Student: The target is a DUF7661 domain-containing protein from Burkholderiaceae: MSQPFLFDVFGRIMLIEASEDGWAAFYVGQDGKRRRADFQIPGSIDGDELAQYLDDLFHEDASPARPSVVPLPGDTGDGN

The starting nanobody, numbered sequentially, is: QVQLVESGGSLVQPGGSLRLSCAASGRTSNIFFMGWFRQAPGKEREFVAAIMWVNGDANYADSAKGRFTLSRDNTKNTVYLQMNSLKPDDTAVYYCAALTWVRDTTDEENYDYWGQGTQVTVSS

In silico complex, binder last:
Amino acid sequence: MSQPFLFDVFGRIMLIEASEDGWAAFYVGQDGKRRRADFQIPGSIDGDELAQYLDDLFHEDASPARPSVVPLPGDTGDGN
Amino acid sequence: QVQLVESGGSLVQPGGSLRLSCAASGRTSNIFFMGWFRQAPGKEREFVAAIMWVNGDANYADSAKGRFTLSRDNTKNTVYLQMNSLKPDDTAVYYCAALTWVRDTTDEENYDYWGQGTQVTVSS
């Protein structure tokens, strides 16, 4: 798994990368720099389950403007 | 492929205001940040401002803070750089750029697409 995932987690942008121990999570700042999050996602969670996992983990941050976690387009090589 | 077209560059007096536009076309769904850089004669190109496409959060160089405001139009794939209190030191060619991944927005080498530039001249 070489492609990271991106999510809008109730207004905070997160980047999720596969690792040997599960998934590494990073917050993405408005300057484009990433900072390691203070939690890990278990490897038993599949890539297609990440959005729901983050939604459950951060559900108290939901708002009318942002009622759920939203997957964002990744760097999938759509032109390089 | 993304195309970027800047407009709005002009001659303006010190203390004046100017609004630059950058319209994106093509495969714009992959844009993560839109940025503005500028290059004055004899100087290296420098970061001015960038805006996150999905949420509109903006980041500014120190020289732009308090005077420049970057915004986007959700419906037109266009960003606007409002420049107020212009000074002769702001004279430069201003370039719009698009960054398609999560990378440091202040580093010009991270940007994948560039416009042709628009000249801003601040002179009495």
């Amino acid at each position: 798994m070489s492609q990271p995932f991106l999510f809008d987690v109730f207004g905070r942008i997160m980047l999720i990368e596969a690792s040997e121990d599960g998934w590494a999570a990073f917050y993405v700042g408005q300057d484009g720099k990433r900072r390691r999050a203070d939690f890990q996602i278990p490897g038993s969670i599949d890539g297609d389950e990440l959005a729901q996992y983050l939604d459950d983990l951060f559900h108290e941050d939901a708002s009318p403007a942002r009622p759920s976690v939203v997957p964002l387009p990744g760097d999938t090589g759509d032109g390089n | 492929q993304v195309q970027l077209v800047e407009s709005g560059g002009s001659l303006v007096q010190p203390g004046g205001s100017l609004r630059l536009s950058c319209a994106a076309s093509g495969r714009t769904s992959n844009i993560f940040f839109m940025g503005w850089f500028r290059q004055a004669p004899g100087k290296e190109r420098e970061f001015v401002a960038a805006i996150m496409w999905v949420n509109g959060d903006a980041n500014y160089a120190d020289s732009a803070k308090g005077r420049f405001t970057l915004s986007r139009d959700n419906t037109k794939n266009t960003v606007y750089l409002q420049m107020n209190s212009l000074k002769p030191d702001d004279t430069a060619v201003y370039y719009c750029a698009a960054l398609t991944w999560v990378r440091d927005t202040t580093d010009e080498e991270n940007y994948d697409y560039w416009g042709q530039g628009t000249q801003v001249t601040v002179s009495s």

Tutor: All structures and binding outcomes here come from computation rather than experiment.

Student: What does V102A/T105D do in the binder's CDR3? V102 packs against target L6, L15 and V28, and T105 hydrogen-bonds to the backbone of target D31.

Tutor: Predicted affinity is far lower, and no reliable pose emerges. Alanine may underfill the hydrophobic patch, and aspartate may repel target D31, but either could be responsible.

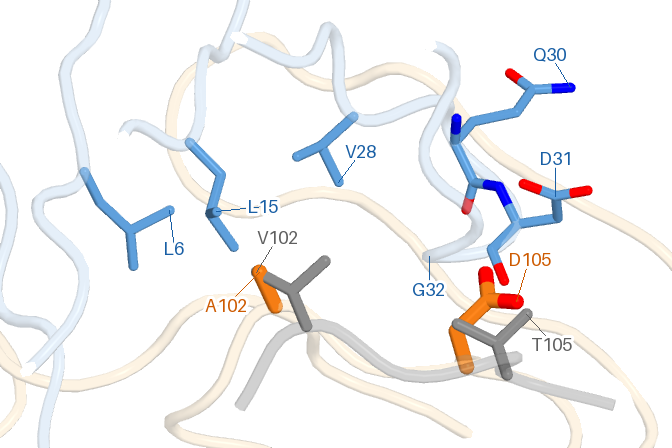
V102A/T105D near target L6, L15, V28 and D31, with old side chains gray, new ones orange and target residues blue. Only one of the repeated predictions is pictured each time, with dashes for its possible hydrogen bonds; a bond that most other predictions lack is treated as absent in the text.

Student: And W101H/R103G, also in CDR3? W101 rests on target P4, L6, G74 and D75, while R103 only grazes target D31, G32 and D75.

Tutor: Predicted affinity is about the same, so the starting design remains the reference. Histidine gives up most of the packing, while G103 gains a backbone hydrogen bond with target G32. A loss and a gain may cancel.

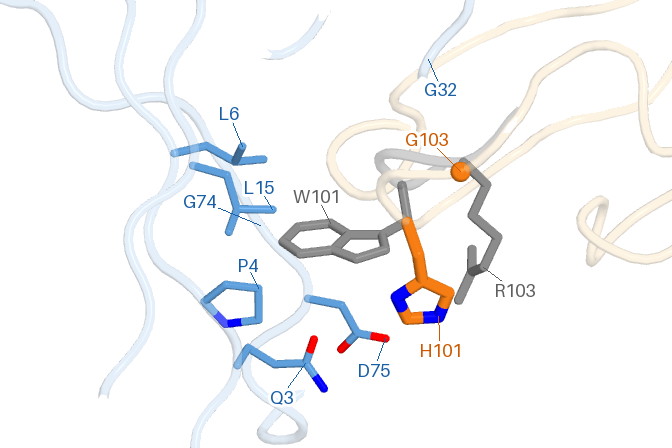
W101H/R103G near target P4, L6, G32, G74 and D75.

Student: What about S29N/R103Y? S29, in CDR1, brushes target P73, and R103 has those same faint contacts.

Tutor: This mutant leaves predicted affinity essentially unchanged. Both new residues remain at the margin of the interface, which suggests that arginine's charge is dispensable here.

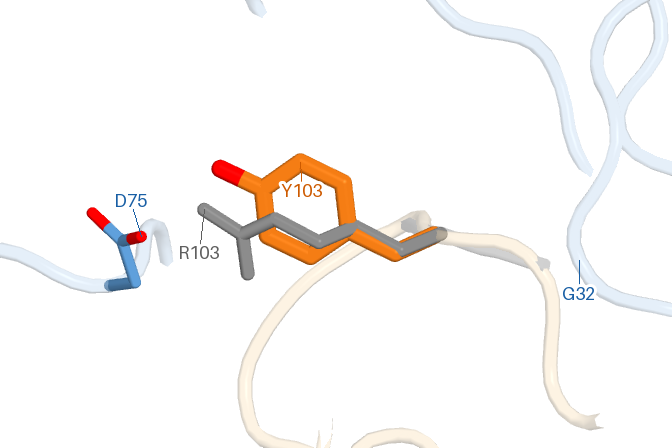
R103Y beside target G32 and D75.

Student: In R27K/A58T, CDR1's R27 hydrogen-bonds to the backbone of target D78, and CDR2's A58 bonds through its own backbone to target Q30. What follows?

Tutor: There is no appreciable shift in predicted affinity. K27 finds no lasting partner, so the arginine's bond seems to matter little. T58 keeps the backbone bond, which needs no particular side chain.

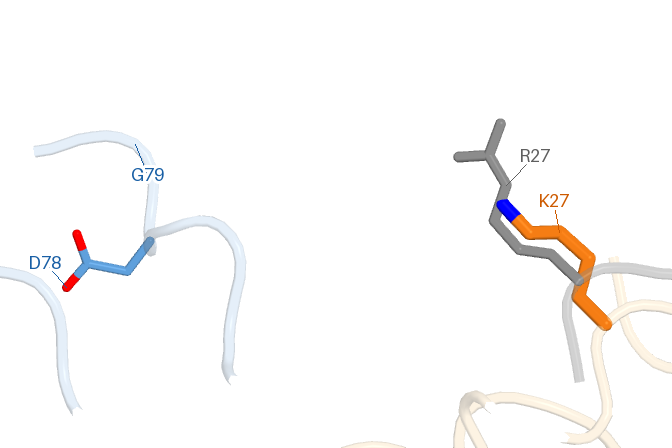
R27K near target D78 and G79.

Student: How does S29A/R103G fare? The old residues skim target P73 and target D31, G32 and D75, respectively.

Tutor: It is predicted to stabilize the complex and becomes the reference. A29 still only brushes target P73, but G103 again bonds to the backbone of target G32. Binder F32 gains target V28, while V102 loses target L6. Glycine's flexibility may let the backbones meet, though this pair cannot assign the credit.

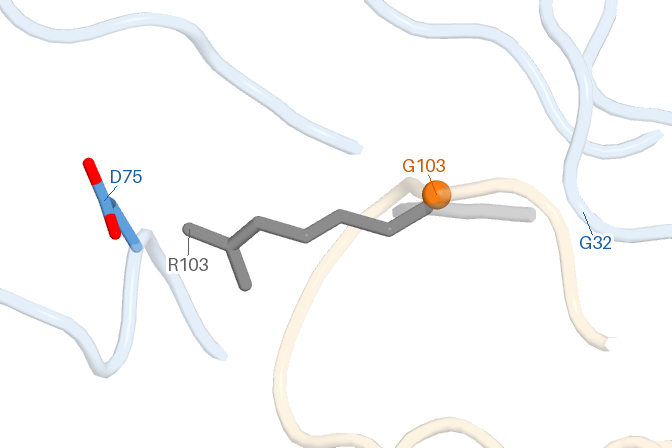
R103G beside target G32 and D75.

Student: What happens with V54E, where the CDR2 valine lies against target L72?

Tutor: Predicted affinity holds about level. Glutamate packs against target D8, I13 and L72, but brings its negative charge close to that aspartate. Repulsion may offset the added contact.

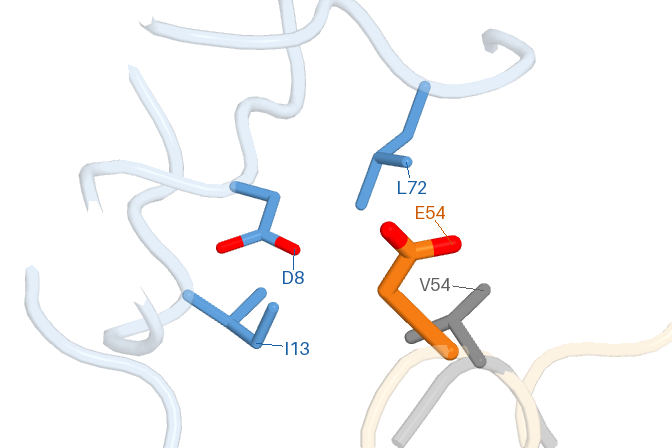
V54E among target D8, I13 and L72.

Student: And D57N, at a CDR2 residue that hardly reaches target Q30?

Tutor: The complex is predicted to be about equally stable. Asparagine stays just as peripheral, so the charge here probably matters little.

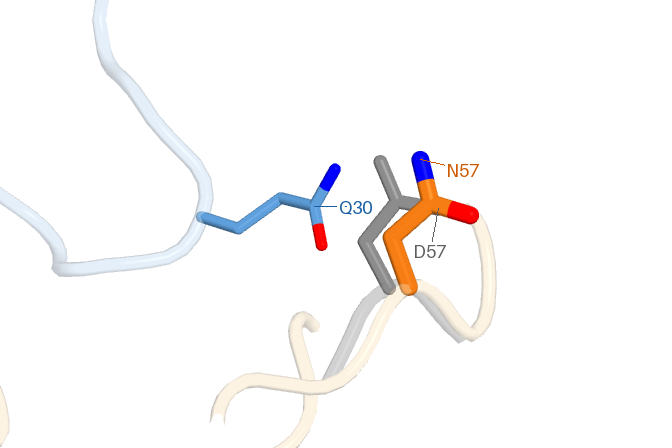
D57N near target Q30.

Student: In N30V/T100G, CDR1's N30 packs against target T76, which CDR3's T100 lightly touches. What is the result?

Tutor: Predicted affinity is lower. V30 has no consistent contact, and G100 only grazes target D75. Binder F32 also loses target I13 and V28, and F33 loses target Q30, so the pair may unsettle the neighbouring CDR1 packing.

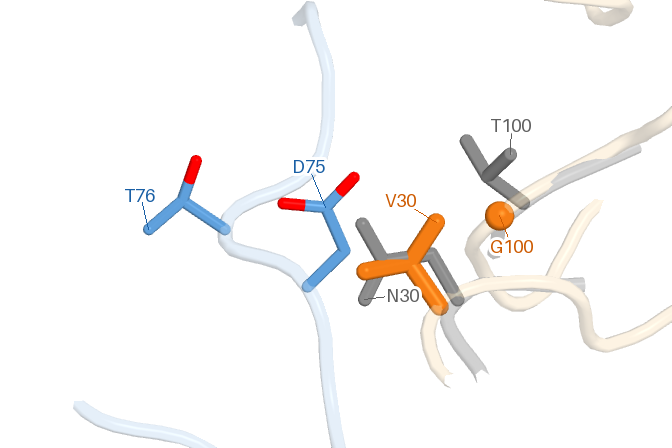
N30V/T100G near target D75 and T76.

Student: What about T105Y alone? The threonine packs on target D31 and bonds to its backbone through both main chain and side chain.

Tutor: That edit is predicted to destabilize the complex severely, leaving no trustworthy pose. This site probably needs a small hydroxyl-bearing residue close to the target backbone, a geometry that neither tyrosine nor the earlier aspartate reproduces.

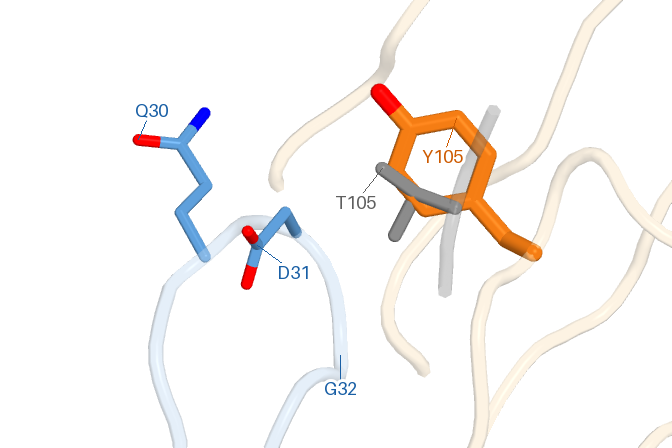
T105Y beside target Q30, D31 and G32.

Student: How about A58S/V102S? A58 has its backbone bond to target Q30, and V102 sits against target L15 and V28.

Tutor: Predicted affinity falls sharply. S58 loses the bond, S102 trades hydrophobic packing for a hydrogen bond to target R34, and binder W101 loses target L15, G74 and D75. Both mutants that shrink V102 fare badly, suggesting that its nonpolar bulk matters, though each carries a second edit.

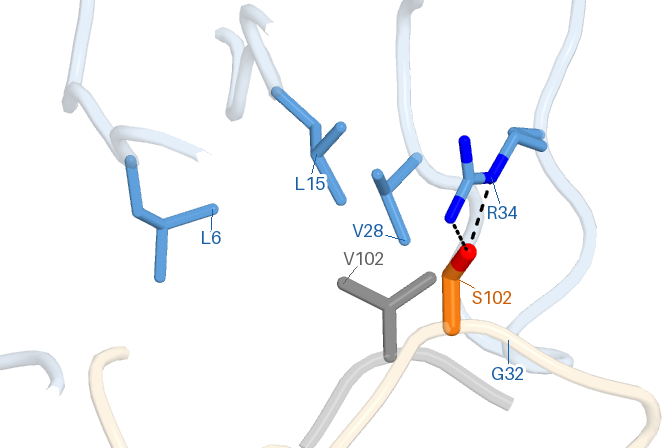
V102S near target L6, L15, V28 and R34.

Student: What does G103D/D104E do? G103 bonds to the backbone of target G32, and D104 forms a salt bridge with target K33.

Tutor: It is predicted to destabilize the complex. The backbone bond disappears, and E104 still lies against target K33 but without the salt bridge. Keeping the charge is apparently not enough to keep that pairing, and either loss could explain the outcome.

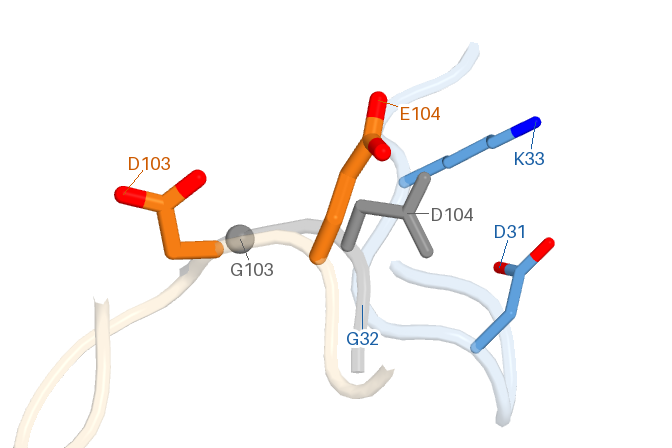
G103D/D104E beside target D31, G32 and K33.

Student: And F32L in CDR1, where the ring packs against target L6, I13 and V28?

Tutor: Predicted affinity is higher, and this mutant is the new reference. Leucine itself keeps only target L6, but binder F33 gains target V28, and M52 gains target G29 and Q30. A smaller hydrophobic residue may let its neighbours settle closer, even though binder V102 loses target L15 and N59 loses target D31.

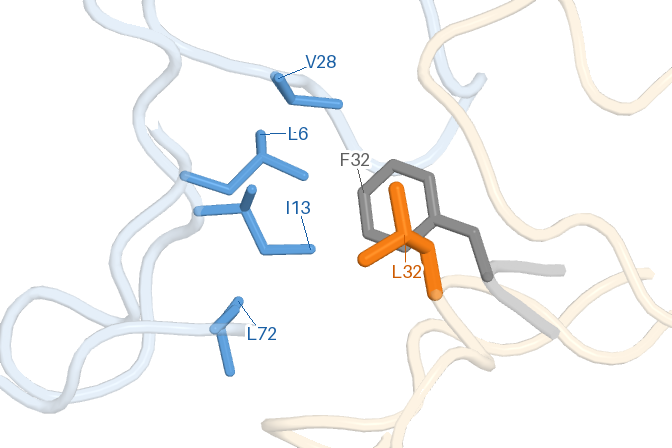
F32L near target L6, I13 and V28.

Student: What comes of L32F/M52V? L32 contacts target L6, and CDR2's M52 lies across target I13, G29 and Q30.

Tutor: The prediction is much lower affinity. F32 touches target L6 and I13, V52 retains only target Q30, and binder F33 loses target V28 and Q30. Restoring phenylalanine undoes a gain, and the short, branched valine probably adds to the cost by lacking methionine's reach.

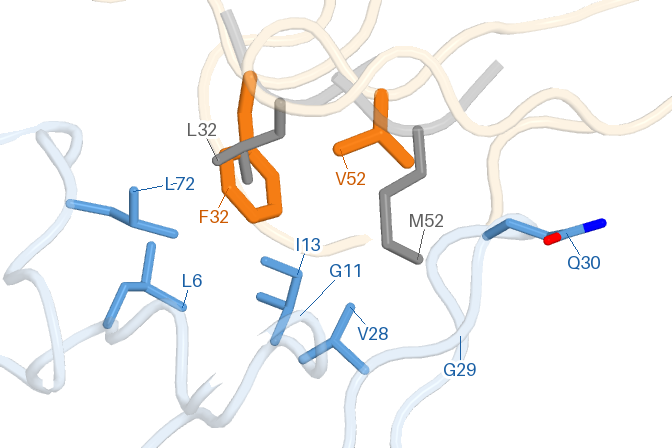
L32F/M52V near target L6, I13, G29 and Q30.

Student: What about A58T by itself? In this reference, A58 makes only slight contact with target Q30.

Tutor: Predicted affinity hardly moves, so the reference stays. T58 makes the backbone bond to target Q30 while binder N59 stops packing there, perhaps an even exchange.

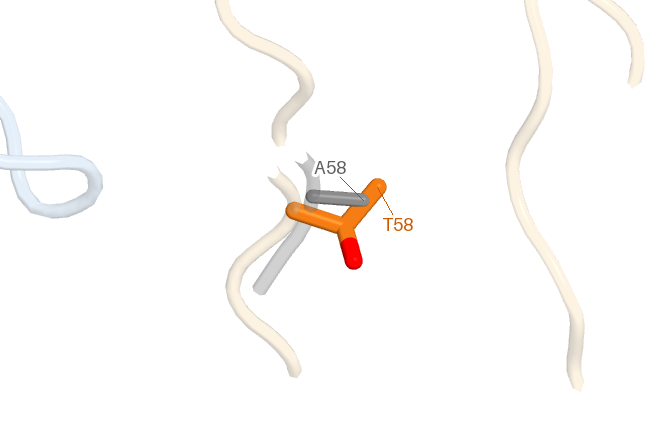
A58T, with no target residue near enough to be drawn.

Student: And G103Y/D104Y, replacing the residues that bond to target G32 and pair with target K33?

Tutor: The complex is predicted to be far less stable, with no dependable pose. Tyrosine at 103 is tolerated in an earlier mutant, so suspicion falls on losing D104's charge or on crowding two rings together.

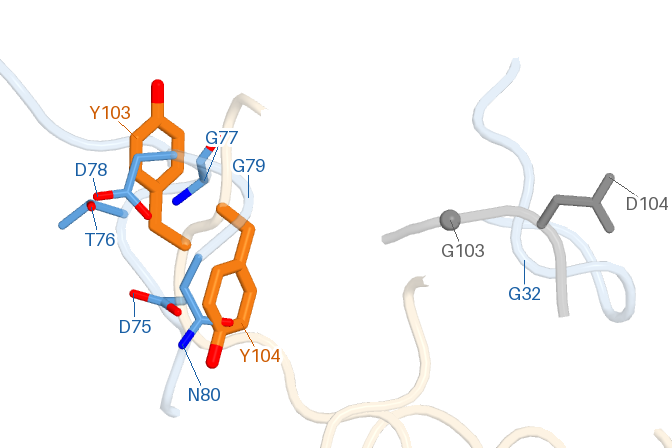
G103Y/D104Y overlaid on the earlier design's pose, near target G32 and D75 through N80.

Student: How does N30S/A58T turn out? N30 now just skirts target P73, and A58 grazes target Q30.

Tutor: It is predicted to stabilize the complex and takes over as the reference. S30 lightly touches target P73 and G74, and T58 bonds to target Q30. Binder L32 gains target I13, and T100 now packs on target D75 and bonds to its backbone. Since A58T alone is neutral, N30S or the combination seems responsible, perhaps by letting that target loop draw closer.

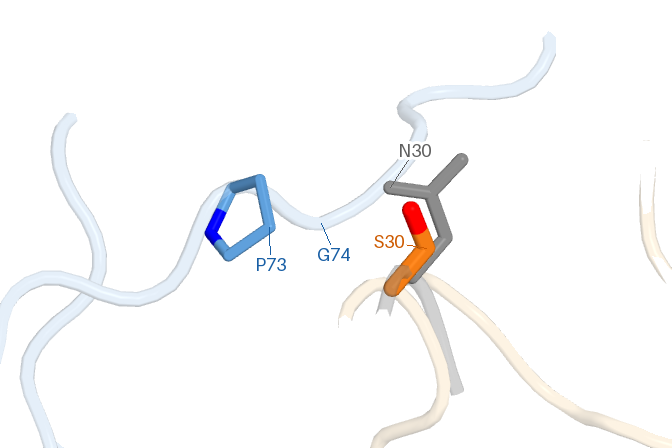
N30S near target P73 and G74.

Student: What does A29S do, given alanine's faint contact with target P73?

Tutor: Predicted affinity stays much the same, and A29 is kept. Serine is equally marginal, although binder R27 gains a salt bridge with target D75. This hints that R103G supplies the earlier gain from S29A/R103G.

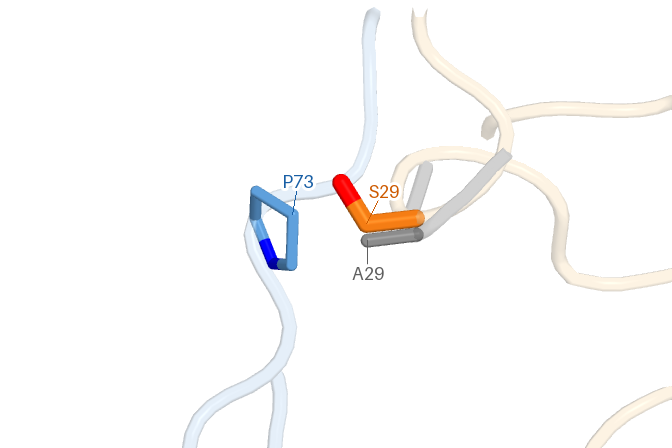
A29S near target P73.

Student: And L32G, where leucine packs against target L6 and I13?

Tutor: Predicted affinity is far lower. Glycine makes no sustained contact, binder M52 loses target G29, and T100 loses its hydrogen bonds with target D75. Position 32 seems to need hydrophobic bulk, with leucine fitting better than phenylalanine.

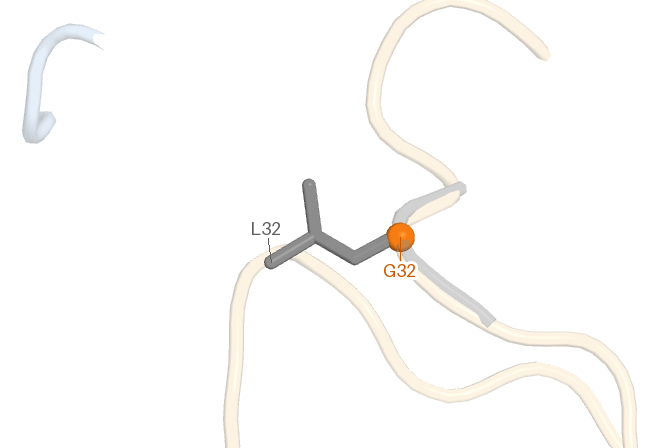
L32G, with the old binder overlaid on the new pose and no target residue near enough to be drawn.

Student: Which design comes out best overall?

Tutor: The one carrying S29A/N30S/F32L/A58T/R103G, with a confidently modelled interface and far higher predicted affinity than the start: QVQLVESGGSLVQPGGSLRLSCAASGRTASILFMGWFRQAPGKEREFVAAIMWVNGDTNYADSAKGRFTLSRDNTKNTVYLQMNSLKPDDTAVYYCAALTWVGDTTDEENYDYWGQGTQVTVSS

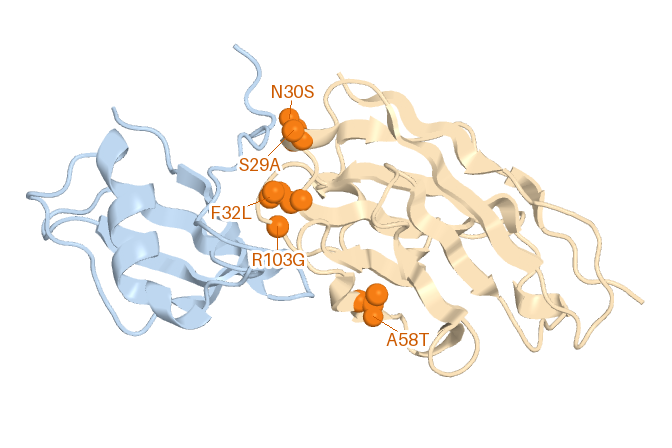
The final complex, with the target pale blue, the binder pale orange and side chains that differ from the start as orange spheres.

Student: So what does this target want from a binder?

Tutor: The predictions favor well-fitted hydrophobic side chains over the target's strand residues L6, I13, L15 and V28. In the binder, that means leucine at 32, flexible methionine at 52 and valine at 102, supported by F33 and W101, although the tryptophan can give way to histidine alongside R103G.

They also favor a precise polar match to target D31, G32 and K33: glycine at binder position 103 for backbone bonding, aspartate at 104 for the salt bridge, and threonine at 105. Small polar residues at 30, 58 and 100 accompany hydrogen bonds to target Q30 and D75, while binder positions 27, 29, 54 and 57 tolerate the edits tried.

The predictions argue against stripping the side chain from binder position 32 or putting tyrosine at 105. Less certainly, because the edits come in pairs, they disfavor shortening M52, shrinking V102 and replacing D104.